# Nanobody designs against ribosomal RNA large subunit methyltransferase H

Target, from a Thermoleophilia bacterium: MQVQLARLDLIVVGAPGATYAAACADYERRLSRYVRSEVHEVKGEPLQRGDAAVLAAEGERITKVLDRLVPPGRGMGATAATIAICDPRGEQLTSEQLTERLLSASHLVLIIGGACGIAPDVDARARTSISFGRITMPHQLARVVATEQLYRAFRIARNEPYHH

Starting nanobody, with residues numbered sequentially along the chain: QVQLVESGGGLVQAEGSLRLSCLVSGDTSDIYYMGWYRQAPGKQREFVARIDSGGNTEYADSVRGRFTISKDNSKKTLYLQMGSLQPEDTAVYYCRLRSPRLYWGQGTQVTVSS

Predicted complex (target, then binder):
Amino acid sequence: MQVQLARLDLIVVGAPGATYAAACADYERRLSRYVRSEVHEVKGEPLQRGDAAVLAAEGERITKVLDRLVPPGRGMGATAATIAICDPRGEQLTSEQLTERLLSASHLVLIIGGACGIAPDVDARARTSISFGRITMPHQLARVVATEQLYRAFRIARNEPYHH
Amino acid sequence: QVQLVESGGGLVQAEGSLRLSCLVSGDTSDIYYMGWYRQAPGKQREFVARIDSGGNTEYADSVRGRFTISKDNSKKTLYLQMGSLQPEDTAVYYCRLRSPRLYWGQGTQVTVSS
């Protein structure tokens, strides 16, 4: 397939911490060799505030970044950015299907929420919702998985050795 | 495979009421929640209300106390009862079904005149 993706923006909640930092950095650096990319880390909220408050605060911060990247009323028609969310209740796709879904637009904004998931107003902006399985995982591990799958998608699309 | 068709929009005077309906057809397994969103001209689509499979509801602050979301599983229909309508409620209202795939209806116009 022809790769159309020229710009990748990742919006993630929080920083990876010691456990996931090296893996995140590695796959994010590999991606930068294929596509102009940036990671936007928004501040997470303490879970003790309760799910509704955490979702609202994190959602507001995600929306602020998203509005800067994809202003409302911009990107009409086929040239609009693809906004995708990672959610265990989303579509479970093969690596080949992810390649077609995520690399076909010129701009991808991929959103990985915090422990409480994605606020309704952020969800409303999404064109697609992707699941890496019905299991629950830490959101910084989901970041590693998402970036590895995007890297794999570039290898598949370019017919380069990696995907078997 | 899933289709959502909204109805019940129209012109109404301020302080009036409307009831929106959304008929859901197709394969409705794996529904996590259904909801209403709205979009005024020049603004982002915004959340209005949602109801999950267990009947738990959530409302945007701007409509809490004035709007009521409900569903009728036997009719496969989602409702939004809108009361105490104000000109700021003028928008296209969209039905949304949250399942693994994302589904939107075509929208129904609500216009509230002063």

All structures and effects on binding here were computational predictions, not measurements.

## S99E/R101Y

In the starting binder's CDR3, S99 grazed target R89, and R101 lay against target E91, forming a salt bridge. The predicted effect of replacing both was strongly unfavorable. The variant could not be placed reliably on the target. Removing a positive charge and adding a negative one near E91 may have been the trouble, though neither replacement was tested alone.

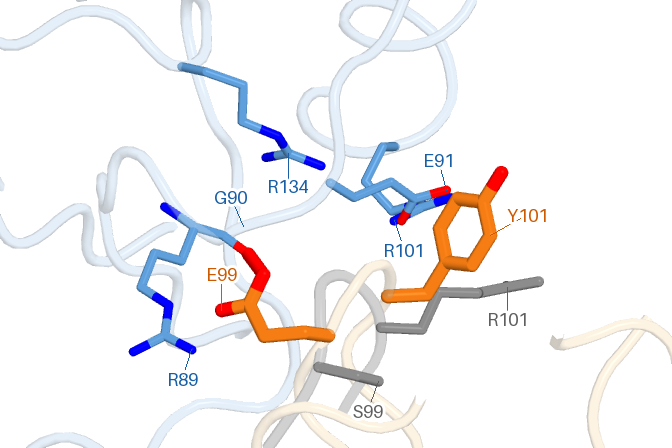
S99E/R101Y near target R89, G90 and E91, with old side chains gray, new ones orange and target residues blue. In every panel, a dashed line is a polar contact in that particular model; the text counts only contacts that most of the models share.

## R50S/T57L

In CDR2, R50 only brushed target P120, and T57 had no lasting contact. The pair was predicted to be highly beneficial relative to the start, and it became the incumbent.

Neither new side chain engaged the target. Elsewhere, binder Q44 gained a hydrogen bond to the backbone of target V70, and binder P100 settled against target G90 and E91, while binder R101 lost its salt bridge. Any benefit seemed indirect.

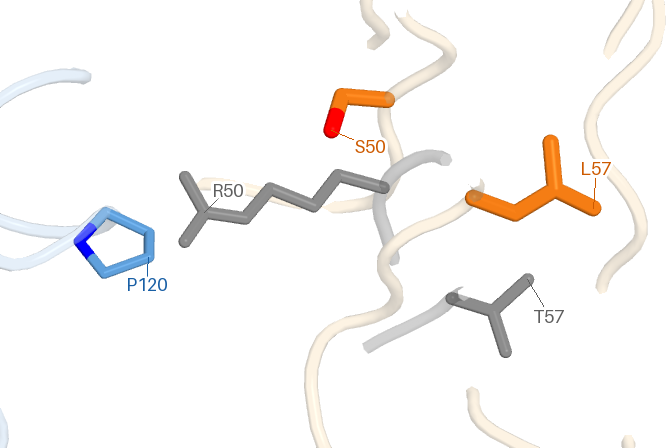
R50S/T57L, shown with target P120.

## E58L

E58, in CDR2, sat at the fringe of target P120. Incorporating E58L was predicted to reduce affinity sharply. Leucine reached the proline no better, and the binder lost its Q44 bond to target V70 and its P100 contact with target G90. The glutamate may have helped position the binder, but its own slight contact did not explain so large a drop.

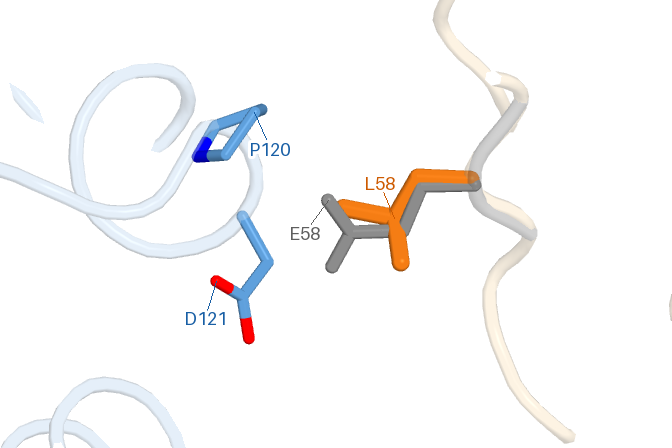
E58L near target P120 and D121, with the old binder laid onto the new pose.

## E58L/L102F

Here E58L was combined with a replacement at CDR3 L102, which rested on target A126, T128 and S129. Benchmarked against the incumbent, the variant ranked far lower for predicted binding.

F102 covered more surface, adding target I85 and R127, but binder Q44 let go of target V70 and R125. Since E58L had been costly by itself, this said little about phenylalanine.

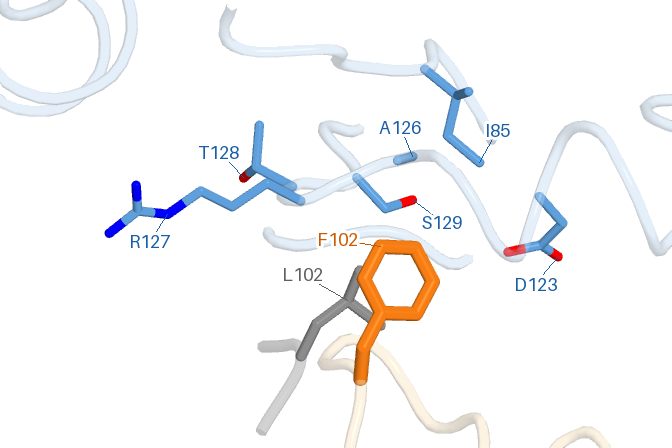
L102F among target I85, D123 and A126 through S129.

## G54N

G54, in CDR2, made no consistent contact with the target. With asparagine there, binding was expected to increase, and G54N joined the incumbent. N54 also stayed off the target, but binder framework residues R45 and W104 now met target M76. Replacing a flexible glycine may have adjusted the loop and how the binder sat, though the link was unclear.

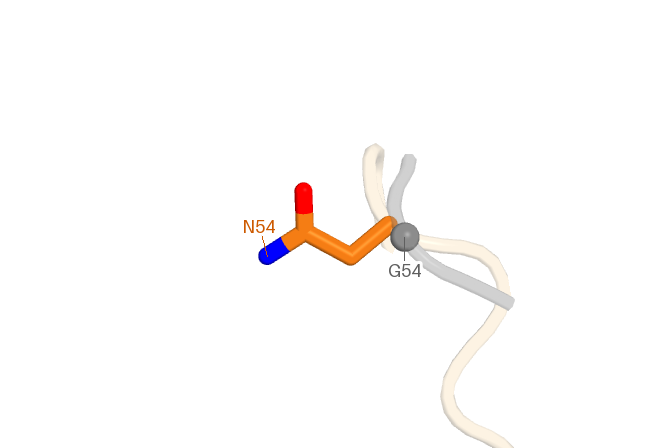
G54N, with no target residue close enough to be drawn.

## R96Y

CDR3 R96 held target D123 through both a salt bridge and a hydrogen bond to its backbone. The computed effect of R96Y was severely unfavorable, and no dependable binding arrangement emerged. Tyrosine has neither the positive charge nor the flexibility of arginine, so the replacement probably removed an anchor on this acidic residue.

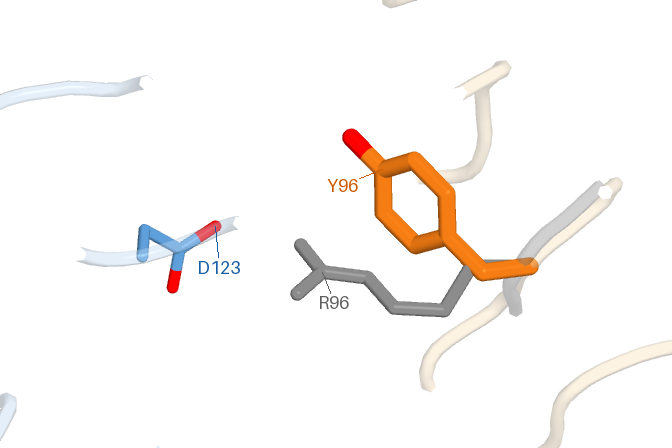
R96Y beside target D123, with the variant laid onto the earlier design's pose.

## Y33W

Y33, in CDR1, just reached target R89. Y33W was predicted to be very detrimental relative to the incumbent. The tryptophan found no stable partner and the binder shifted, separating its Q44 from target V70 and its R98 from target R89. The larger ring may not have fitted the existing arrangement.

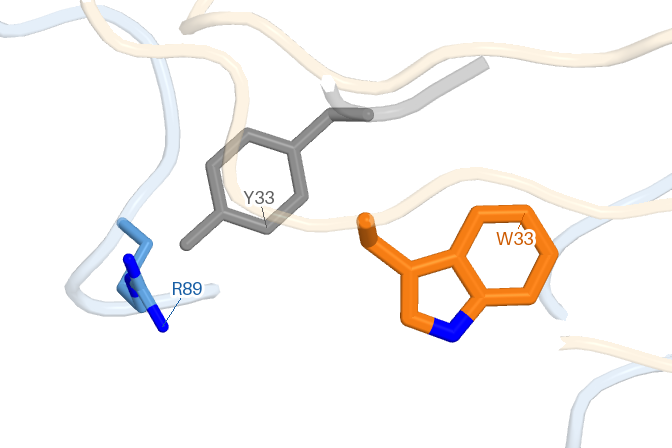
Y33W beside target R89.

## Y32D/L102F

CDR1 Y32 had no persistent contact in the incumbent, while L102 lay on target A126, T128 and S129. Incorporating both replacements was expected to weaken binding greatly. The complex could not be modelled with confidence, leaving no contacts to explain the loss or assign it to either replacement.

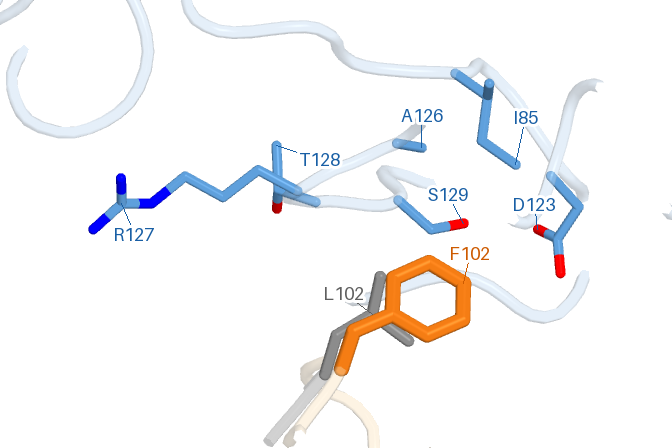
L102F, shown with target I85, D123 and A126 through S129.

## Y32D/S50R

This design paired Y32D with a return to arginine at position 50. Neither Y32 nor S50 had a regular partner on the target. Against the incumbent, the variant ranked higher for predicted binding, and both replacements were kept.

D32 formed a salt bridge with target R89, while R50 lay against target P120 and bridged to D123. Binder Y33 also bonded to target D123, and binder R98 traded its salt bridge with that residue for one with target D87. Charge complementarity was the likely benefit. It seemed to depend on context, since Y32D had fared badly alongside L102F, and the original R50 had made no such bridge.

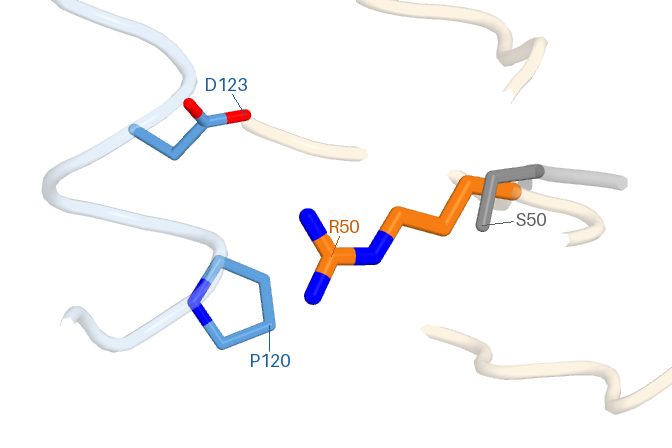
S50R beside target P120 and D123.

## D32N/P100L

D32 was paired with target R89, and CDR3 P100 nestled against target G90 and E91. With both replaced, binding was expected to fall far below the incumbent's. No credible pose was found. Asparagine cannot form the salt bridge, and leucine lacks proline's backbone restraint, so either could have contributed.

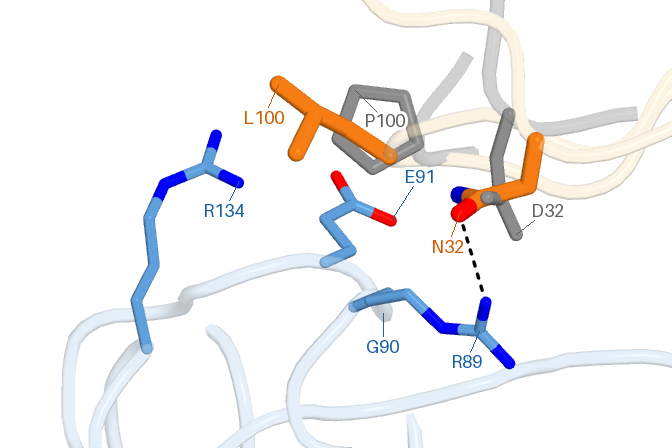
D32N/P100L near target R89, G90, E91 and R134.

## D32Y/Y33K

In CDR1, D32 bridged to target R89 and Y33 hydrogen-bonded to target D123. The predicted effect of this pair was heavily unfavorable. Y32 still touched R89 but without the charge pairing, and K33 did not engage D123 despite its opposite charge. Binder R50 also left target P120. Losing the polar contacts of both neighbors plausibly loosened this side of the interface.

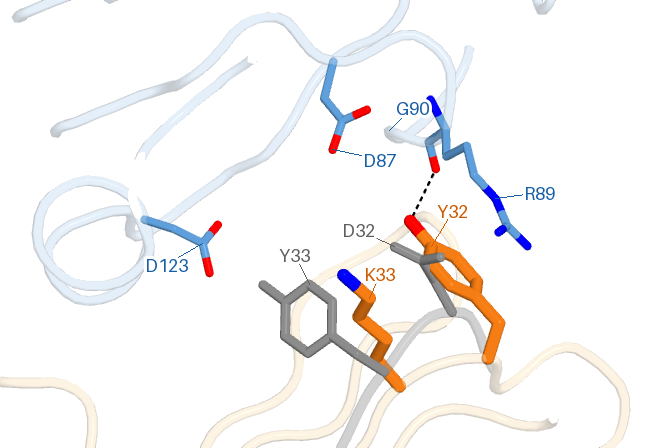
D32Y/Y33K near target D87, R89, G90 and D123.

## P100A/L102F

P100 contacted target G90 and E91, and L102 spanned target A126 through S129. The combination was predicted to be much worse for binding than the incumbent.

A100 made a backbone-to-backbone hydrogen bond with target E91, and F102 added target I85, while binder R98 came off target R89. The contacts did not account well for the decline. Losing proline's rigidity was one possible cause.

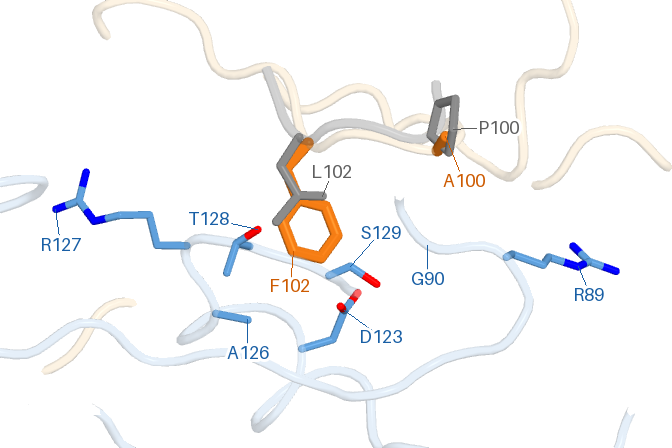
P100A/L102F near target R89, G90, D123 and A126 through S129.

## M34I/L102F

M34, in CDR1, had no sustained target contact, and L102 again covered target A126 through S129. Incorporating this pair was predicted to boost affinity, and it became the incumbent.

I34 stayed out of the interface, and F102 touched the same residues as leucine had. The gains came in the binder's framework: R45 bonded to the backbones of target G75 and R125, and Y94 met target G75. Position 34 usually points into a nanobody's core, so isoleucine may have adjusted the fold. All earlier L102F combinations had ranked far lower, so phenylalanine could not be called an improvement by itself.

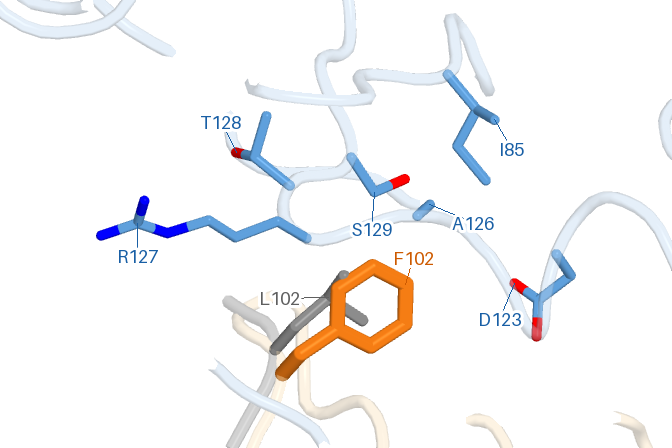
L102F against target A126 through S129, with I85 and D123 also drawn.

## R50L/R101V

R50 touched target P120 and bridged to D123. Binder R101 bridged to target E91, although it also lay near the target's own positively charged R101. Compared with the incumbent, the variant ranked far lower for predicted binding, and its placement was uncertain. Any relief from repulsion was probably outweighed by putting hydrophobic side chains in place of both salt bridges.

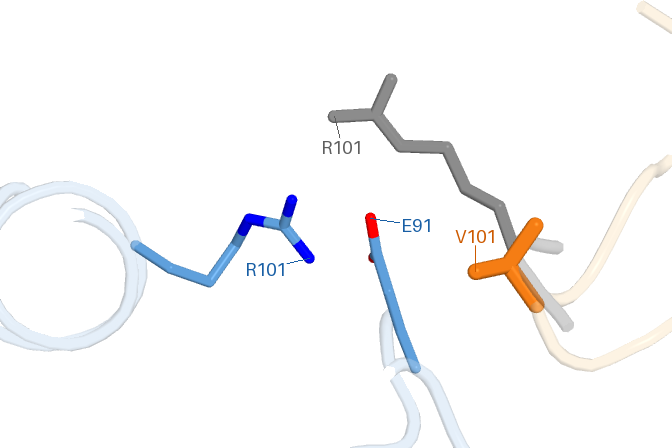
Binder R101V beside target E91 and R101.

## R50H/R96K

Both arginines formed salt bridges with target D123. R50 also touched target P120, while R96 lay against target M76 and bonded to the backbones of D123 and A126. With these replacements, binding was expected to decrease substantially.

K96 kept the polar contacts but lost M76, and H50 only skimmed P120. Binder R45 also lost backbone bonds to target M76 and R125. Keeping the charge at position 96 was apparently not enough, although histidine alone might have caused the drop.

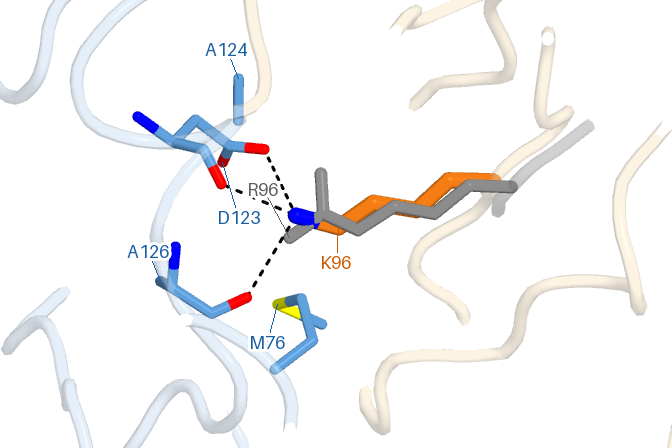
R96K among target M76, D123, A124 and A126.

## R50K/F102N

R50 engaged target P120 and D123, and F102 covered target A126 through S129. The computed effect of the pair was markedly unfavorable. K50 held neither of arginine's partners, and N102 exchanged broad contact for a hydrogen bond to target S129. Binder Q39 also lost its bonds to target G73 and G75. Lysine may have lacked the necessary geometry, and asparagine the nonpolar surface.

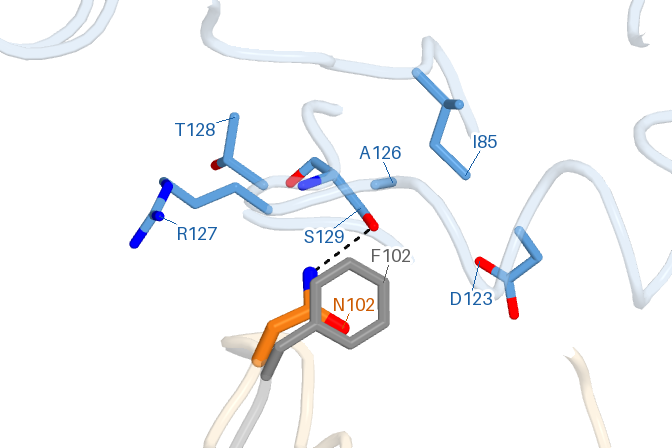
F102N near target I85, D123 and A126 through S129.

## D32R/I34L

D32 formed its salt bridge with target R89, while I34 had no regular target contact. The pair was predicted to be highly detrimental, and no trustworthy complex resulted. An arginine facing R89 would turn attraction into repulsion, which was the simplest explanation, though I34L was not tested separately.

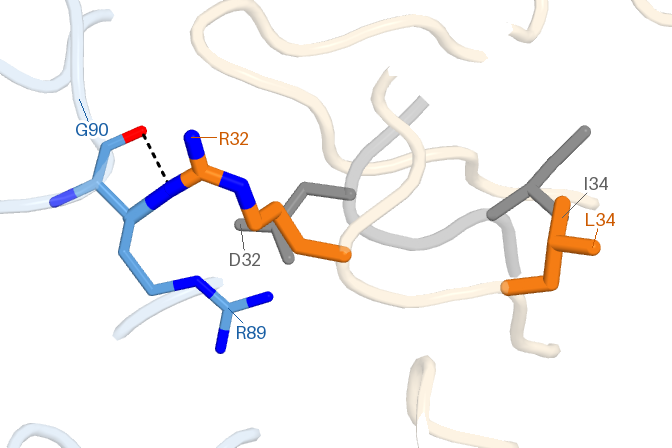
D32R/I34L near target R89 and G90.

## What the predictions favored

The best design carried Y32D/M34I/G54N/T57L/L102F. It had a confidently modelled interface and far better predicted binding than the start.

Its sequence: QVQLVESGGGLVQAEGSLRLSCLVSGDTSDIDYIGWYRQAPGKQREFVARIDSNGNLEYADSVRGRFTISKDNSKKTLYLQMGSLQPEDTAVYYCRLRSPRFYWGQGTQVTVSS

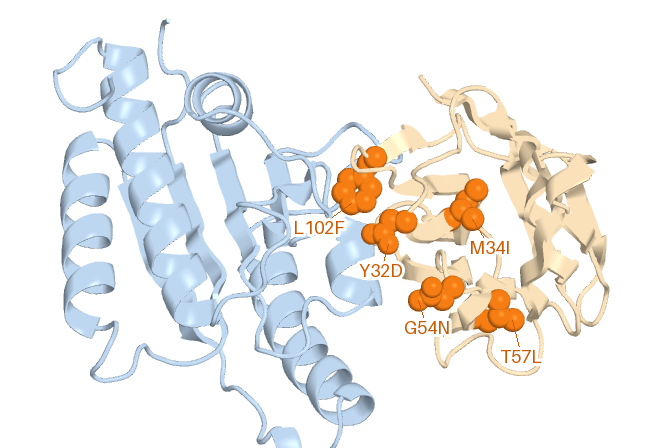
The whole final complex, with the target pale blue, the binder pale orange and side chains that differ from the start as orange spheres.

The predictions favored matching the target's charges. Target D123 drew in binder R50, R96 and Y33, while target D87 paired with binder R98, E91 with binder R101, and R89 with binder D32. Arginine at 50 was conditional, since serine had done well before D32 was in place.

Around these pairs, the favored binders had proline at 100 against target G90 and E91, and a sizeable hydrophobic residue, leucine or phenylalanine, at 102 over target A126 through S129. The framework mattered too: binder Q39, Q44 and R45 supplied hydrogen bonds to the target's V70 to M76 loop, while Y94 and W104 lay against M76. Binder I34, N54 and L57 appeared in improved designs without touching the target, and only N54 was tested alone.

The clearest things to avoid were tyrosine at binder position 96, tryptophan at 33 and leucine at 58, each predicted to be very costly by itself. On the weaker evidence of paired replacements, the predictions also argued against removing or reversing the charge of binder D32, removing the charge of binder R101, replacing binder P100, or substituting lysine or histidine for the binder's arginines at target D123.